A leucine in a loop of the target, a DUF3568 family protein from Planctomycetota, is the landmark of this binding site. It sits between an alanine and a glutamine, near strands that mix greasy, polar and positively charged side chains. The binder is a nanobody of 123 residues. All structures here are computed, and every change in binding is a prediction rather than a measurement.

The target sequence, which may be one domain of the protein, is: MKTRIIWAALLSTVALAPLGCKTTIVDPVSQSRATYRMGKLTAEEPREIDAVYTASEQAMSELGLKVVQRTKDALQAELVARDAQDKKVSVKLLSITKDTTRVTIDISPVEKAQRIHSAIRDNLGL

The starting nanobody is: QVQLVESGGGLVQAGGSLRLSCAASGFLDGVINYGWYRQAPGKEREFVAAIFVSDDSTYYADSVKGRFTISRDNAKNTVYLQMNSLKPEDTAVYYCAVHKLPLYNPAEYDEYWGQGTQVTVSS

The two are predicted to dock like this:
Amino acid sequence: MKTRIIWAALLSTVALAPLGCKTTIVDPVSQSRATYRMGKLTAEEPREIDAVYTASEQAMSELGLKVVQRTKDALQAELVARDAQDKKVSVKLLSITKDTTRVTIDISPVEKAQRIHSAIRDNLGL
Amino acid sequence: QVQLVESGGGLVQAGGSLRLSCAASGFLDGVINYGWYRQAPGKEREFVAAIFVSDDSTYYADSVKGRFTISRDNAKNTVYLQMNSLKPEDTAVYYCAVHKLPLYNPAEYDEYWGQGTQVTVSS
């Protein structure tokens, strides 16, 4: 059952974060958790790296991001893309266990990172 | 700063066994996984096996499943690769690698490599 995330719900946790510290972001429908700090959104997903890589590539394509670099092995991966203003976006993946992948999305502001993260989770069925 | 030193390589006949060791030293806080990779002459480096620090789960390349076993000894900060039923196709330089979360920027990770150890399997 696919959960639709409304834009108003994505703003609720950012306003409570202490200045200069990491920000915990909770999607109220899916209960997913991410941390945003220094221009990077980080989350751990209960999926193996191959599945997360495919979901990430699909998410970037769906959001109109042009992937310009791809690296991938069994323990880590990176997708680098450009948006319509030629700004760099990266998604880095690291295997934490064989079934858990850490995702790092490097883009500002946090709302853009959240859109990519939500699309990745949708593509993973999460 | 992490240093990795591989040992245990050598010349062995097909069907034989070798055990590789990877001794890790330096600042090891934040290590997430240990991996073994190999590179044969004229080929790209390829993944062999990994062990994950959080739960000791393991993952193997299809070409080595059932023949190779990765393990670690946390007290010695050492990771092992037991290689059984060796084939000439296993001939390569074997590298140990580590991925680690740095204390100062936990949204990134660092990657460290050993210098490699030669394994030669004769027919």

Residues are numbered sequentially along each chain, not by an antibody scheme. The leucine is the target's L75, and in the starting model the binder surrounds it with N33, Y37, F47, A50, F52 and H99. The binder's CDR2 loop lies along target residues S95 to K98, while its CDR3 loop reaches the target's K40, Q76, K92, L94, R102 and T104. Every edit is made in the binder, and each mutant is built on and compared with the reference, meaning the best design so far.

What does F52M+T58K do in CDR2? It is predicted to diminish binding. The binder's F52 spreads its ring over the target's L75 and the stretch from S95 to K98, whereas methionine reaches only I96 and T97. Binder position 58 goes from grazing the target's K98 to having no lasting contact. The hydrogen bond from the binder's N33 to the backbone of target S95 also disappears, as does the salt bridge from binder E108 to target K92. A thin, flexible chain probably covers this patch less well than a ring, though the new lysine may share the blame. The starting design remains the reference.

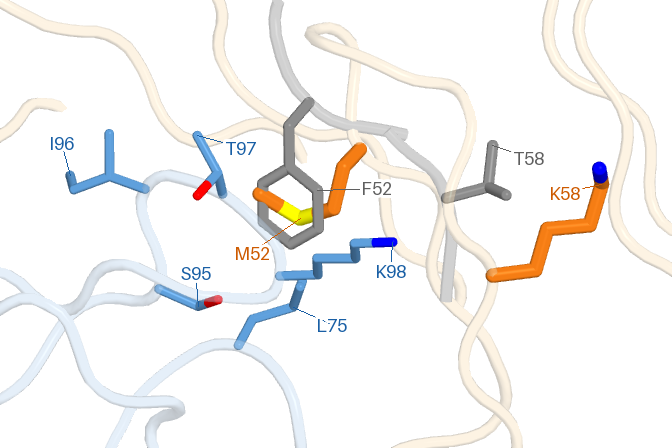
F52M+T58K is shown against target L75 and S95 to K98, with old side chains in gray, new ones in orange and target residues in blue. Only one of the repeated predictions is pictured each time, with dashes for its possible hydrogen bonds; only those that persist from model to model count as bonds in the text.

How does Y59W+Y109S, with one edit in CDR2 and one in CDR3, compare? The calculation disfavors it, and neither edit is kept. Binder position 59 trades the target's A74 for K98. The binder's Y109 packs against target Q76 and L94 and hydrogen-bonds to Q76, and serine is too short to do any of this. Next door, the binder's E108 loses its salt bridges to target K40 and K92, and binder A107 loses its backbone hydrogen bond to target T104. This suggests that a large side chain at 109 steadies the neighboring part of CDR3.

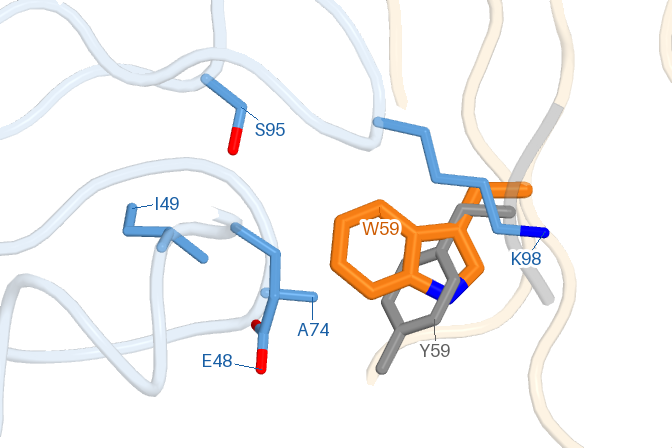
Y59W is shown with target E48, I49, A74, S95 and K98.

What follows from A50H+F52V, both in CDR2? The pair is computed to be strongly unfavorable and is dropped. The model cannot place this mutant on the target with confidence, so there are no new contacts to read. In the reference, the binder's A50 and F52 both touch target L75. Histidine may crowd that leucine, while valine offers much less surface than the ring it replaces.

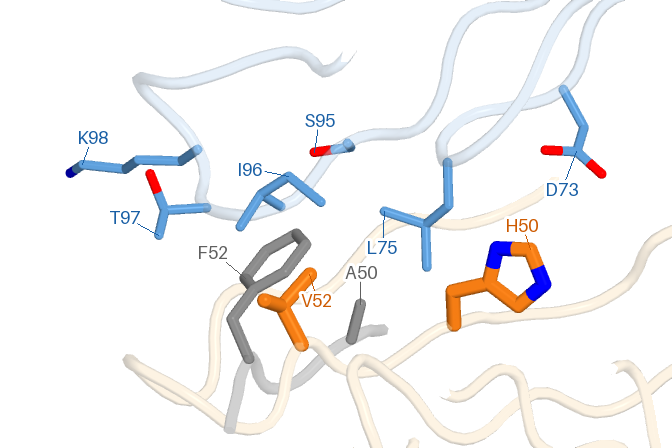
A50H+F52V is shown with target D73, L75 and S95 to K98.

What about A50N+Y59F, in the same loop? It is predicted to diminish binding sharply, again without a reliable bound arrangement, and the reference stands. The binder's Y59, which rests on target A74, loses only a hydroxyl group. Asparagine at binder position 50 puts a larger, polar group where a methyl meets target L75. That makes A50N the likelier cause, although the two edits are not tested apart.

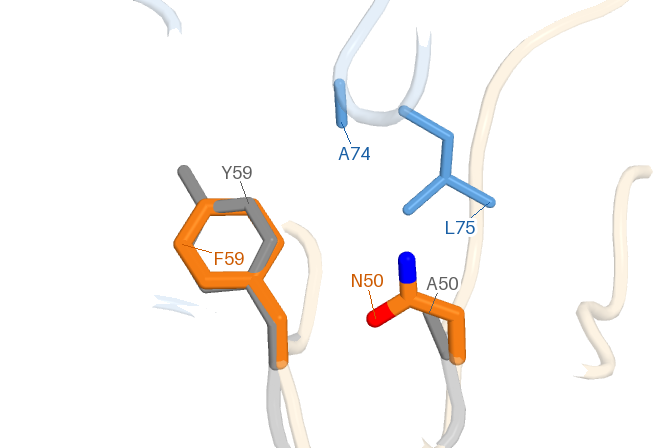
A50N+Y59F is laid onto the earlier design's pose, beside target A74 and L75.

How does the calculation treat F52R+S57W in CDR2? It strongly disfavors the pair, which is set aside. The way this mutant sits on the target is too uncertain to interpret. Arginine replaces the binder's F52 ring with a positive charge near the target's L75 and the like-charged K98. Tryptophan adds considerable bulk where the binder's S57 only brushes target T97 and K98. Either could plausibly upset the fit.

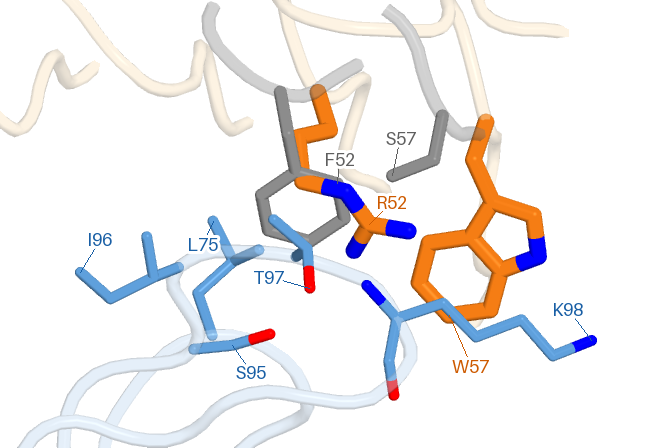
F52R+S57W is shown with target L75 and S95 to K98.

What is the effect of S54H in CDR2 joined with H99L in CDR3, giving S54H+H99L? The mutant is computed to be unfavorable and is not carried forward. The binder's H54 packs against target T97, which serine scarcely reaches. However, the binder's H99 lies against target L75, Q76 and L94, and leucine leaves the first and only skims the others. Binder Y37 and N33 also lose their hydrogen bonds to target D73 and S95, although binder E111 gains one to target Q76. A flat, polar ring seems to suit this partly polar spot better than a branched hydrocarbon.

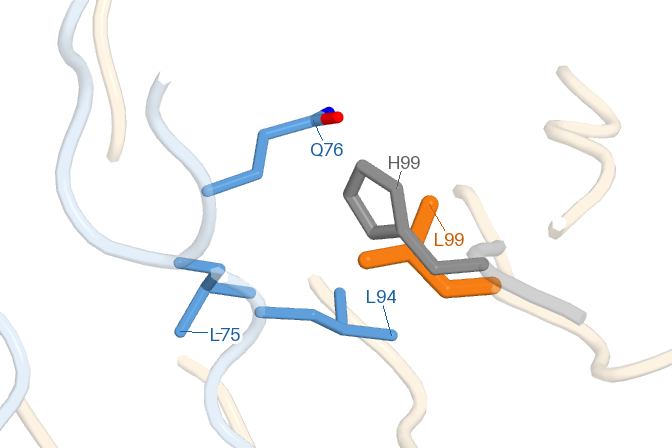
H99L is shown with target L75, Q76 and L94.

What happens with N105D+Y109W, both in CDR3? This mutant is predicted to boost binding and becomes the reference. The binder's N105 has no regular partner, but aspartate forms a salt bridge with the target's K22. Tryptophan at binder position 109 retains the hydrogen bond to target Q76 and lies along K92, L93 and L94. The binder's E111 also hydrogen-bonds to target Q76. The indole can donate a hydrogen bond, as tyrosine does, while covering more of the strand. Both charge pairing and broader packing may contribute.

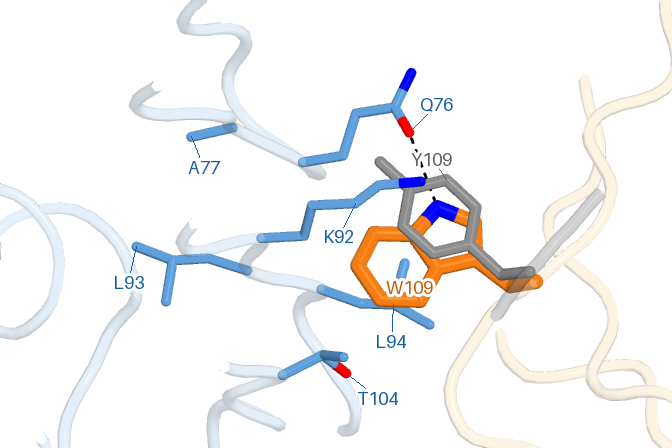
Y109W is shown with target Q76, A77, K92, L93, L94 and T104.

Where does F52G+D105S, spanning CDR2 and CDR3, leave the design? It is disfavored by the calculation, so the reference keeps both residues. Glycine at binder position 52 gives up all the ring's packing on target L75 and S95 to K98. Serine at binder position 105 loses the bridge to target K22 and merely grazes R37. The binder's N33 and S57 lose hydrogen bonds to the target backbone at S95 and K98. New contacts, such as binder I32 on target L94, apparently do not compensate.

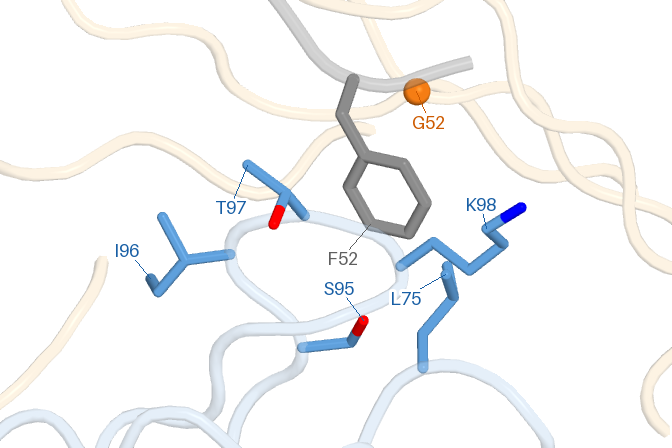
F52G is shown with target L75 and S95 to K98.

How does I32Y+S57Q, in CDR1 and CDR2, fare? It is predicted to diminish binding greatly and is discarded. The binder's I32 packs on target I96, and tyrosine reaches L94 as well. Glutamine at binder position 57 lies against target K98 but lacks serine's hydrogen bond to its backbone. Meanwhile, binder N33 loses its bond to target S95, binder D55 leaves target T97, and binder H99 leaves target Q76. The larger side chains may gain their own contacts by displacing their neighbors.

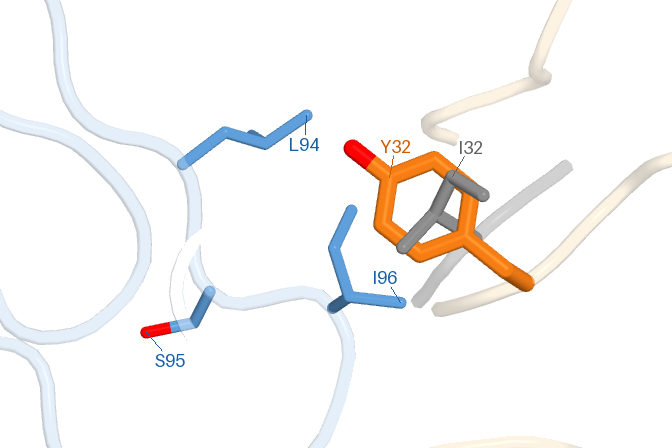
I32Y is shown with target L94, S95 and I96.

What do the two CDR2 prolines of F52P+S54P do? They are computed to be highly unfavorable, and the reference is unchanged. Proline at binder position 52 keeps none of phenylalanine's contacts. The binder's P54 does pack on target T97, and other binder residues close in on target L75 and L94, but binder S57 loses its hydrogen bond to target K98. Proline restricts the backbone and has no amide hydrogen, so a distorted loop may add to the cost of the missing ring.

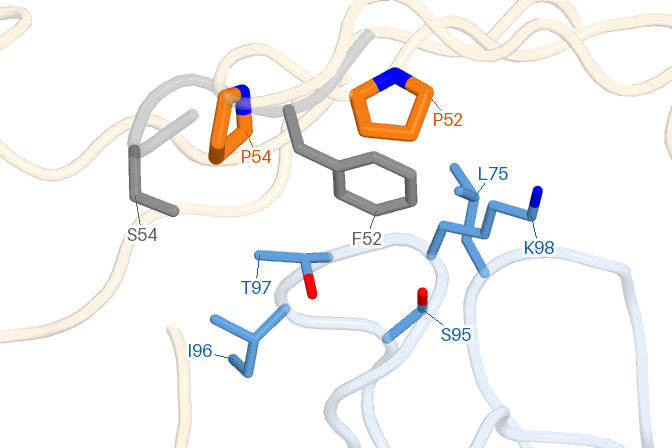
F52P+S54P is shown with target L75 and S95 to K98.

What is predicted for I32V+S54A, in CDR1 and CDR2? The calculation favors it, and both edits enter the reference. The binder's V32 keeps the contact with target I96 and adds L94. Binder position 54, which as serine lightly touches target I96 and T97, now just brushes T97. Tyrosine at 32 reaches the same hydrophobic pair, so that contact alone is no guarantee. Valine may help by reaching it without dislodging any neighbor, though the share due to alanine is unknown.

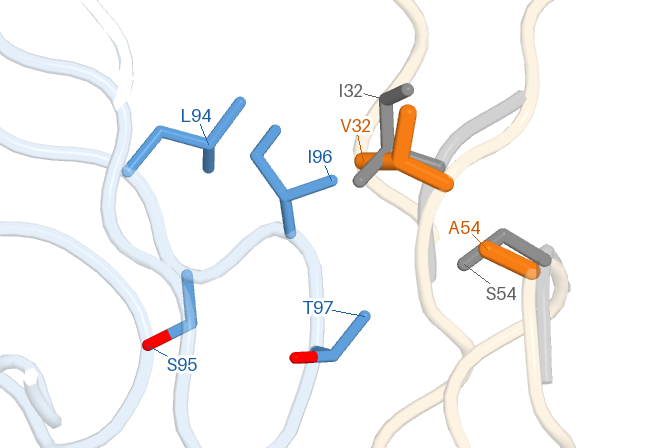
I32V+S54A is shown with target L94, S95, I96 and T97.

What comes of S57G+P102D, in CDR2 and CDR3? The pair is computed to be favorable and is adopted as the reference. Direct contacts do not explain why: glycine gives up the hydrogen bond from binder S57 to target K98, and binder position 102 has no steady contact before or after. Elsewhere, binder Y59 leaves target A74, and binder D105 now forms a salt bridge with target K40. The binder's E108 packs on that lysine too, though it comes close to the like-charged target D106. Both edits allow more backbone freedom, which may let the loops settle differently.

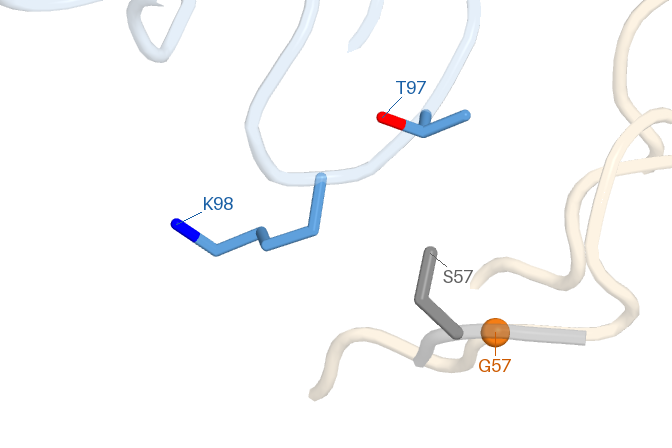
S57G is shown with target T97 and K98.

How does A50Y+W109M, also in CDR2 and CDR3, turn out? A steep drop in binding is predicted, and the edits are left behind. Tyrosine at binder position 50 touches target A74 as well as L75, but binder Y37 and N33 lose their hydrogen bonds to target D73 and S95. Methionine at binder position 109 keeps only target L94, forfeiting the hydrogen bond to Q76 and the packing on K92 and L93. Crowding at 50 and lost coverage at 109 would both fit the earlier mutants at these positions.

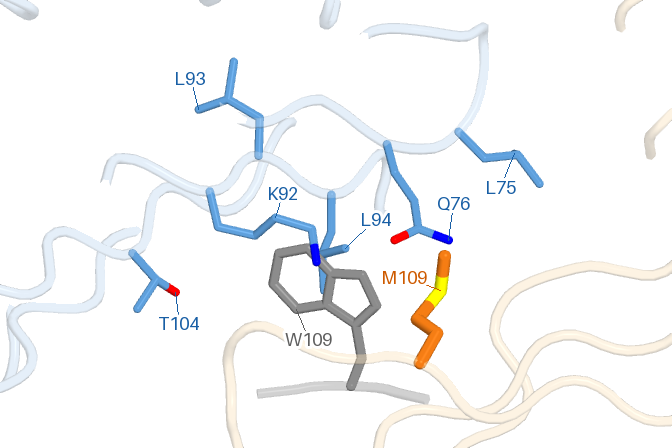
W109M is shown with target L75, Q76, K92, L93, L94 and T104.

What does N33S+G35N change in CDR1? Predicted binding is about the same, so the reference stays. Serine at binder position 33 loses the hydrogen bond to the backbone of target S95 and only skims L75. Asparagine at binder position 35 packs against that leucine, which glycine hardly touches. The gain may offset the loss, or the hydrogen bond may matter less than its frequent disappearance in disfavored mutants suggests.

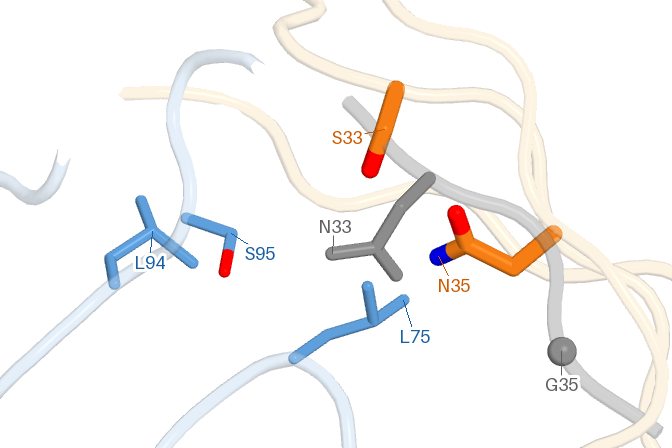
N33S+G35N is shown with target L75, L94 and S95.

And what of Y59Q+D105E, in CDR2 and CDR3? The calculation finds it roughly neutral, and it is not adopted. The binder's Y59, by now packed on target K98, becomes a glutamine that only brushes A74 and K98. Glutamate at binder position 105 pairs with target R37 in place of K40. With several basic target residues within reach, the negative charge seems to matter more than its exact partner, and the ring at 59 appears dispensable.

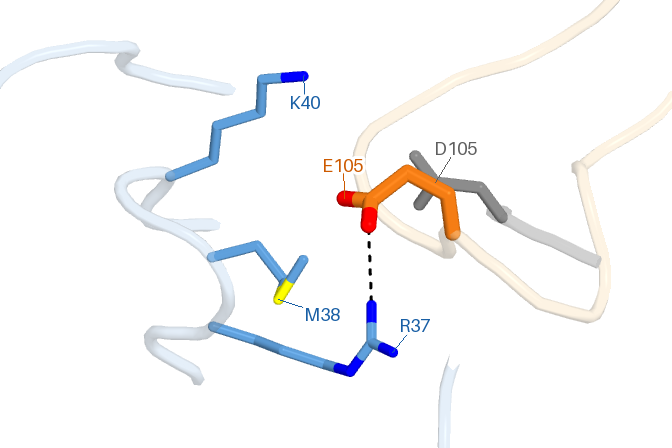
D105E is shown with target R37, M38 and K40.

The best design overall carries I32V+S54A+S57G+P102D+N105D+Y109W. It is predicted to bind far better than the starting nanobody, and its interface is modelled with confidence.

Its sequence is: QVQLVESGGGLVQAGGSLRLSCAASGFLDGVVNYGWYRQAPGKEREFVAAIFVADDGTYYADSVKGRFTISRDNAKNTVYLQMNSLKPEDTAVYYCAVHKLDLYDPAEWDEYWGQGTQVTVSS

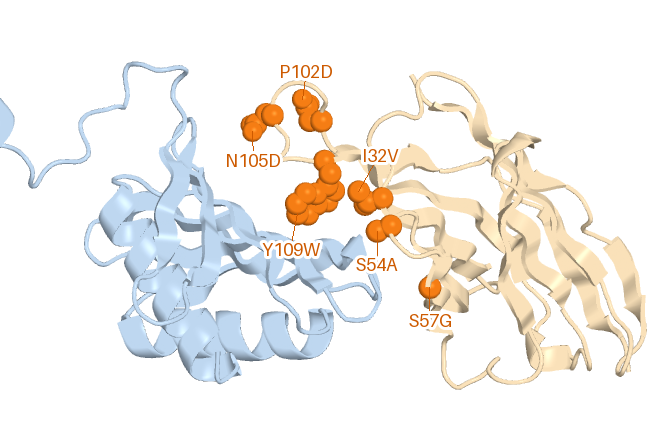
The whole final complex is shown with the target in pale blue, the binder in pale orange and the side chains that differ from the start as orange spheres.

Because the edits come in pairs, what this target wants is inferred from patterns across mutants. The predictions favor a close fit around the target's L75 and broad coverage of K92 to K98. On the binder, that means phenylalanine at 52, histidine at 99, and at 109 a large aromatic that can hydrogen-bond to target Q76, with tryptophan in the best design. The binder's framework residues Y37 and F47, which are never varied, hold the target's loop from D73 to L75.

Around these anchors, the predictions favor small binder side chains: alanine at 50, valine at 32 against target L94 and I96, alanine at 54 and glycine at 57. They also favor acidic CDR3 residues, with binder positions 105 and 108 facing the target's R37, K40 and K92, while the neighboring binder backbone hydrogen-bonds to target R37, R102 and T104. Binder positions 33, 35 and 59 appear more tolerant. The changes to avoid, by these calculations, are removing the ring at binder position 52, 99 or 109 and adding bulk at 32, 50, 54 or 57, even when the larger side chain makes a new contact of its own.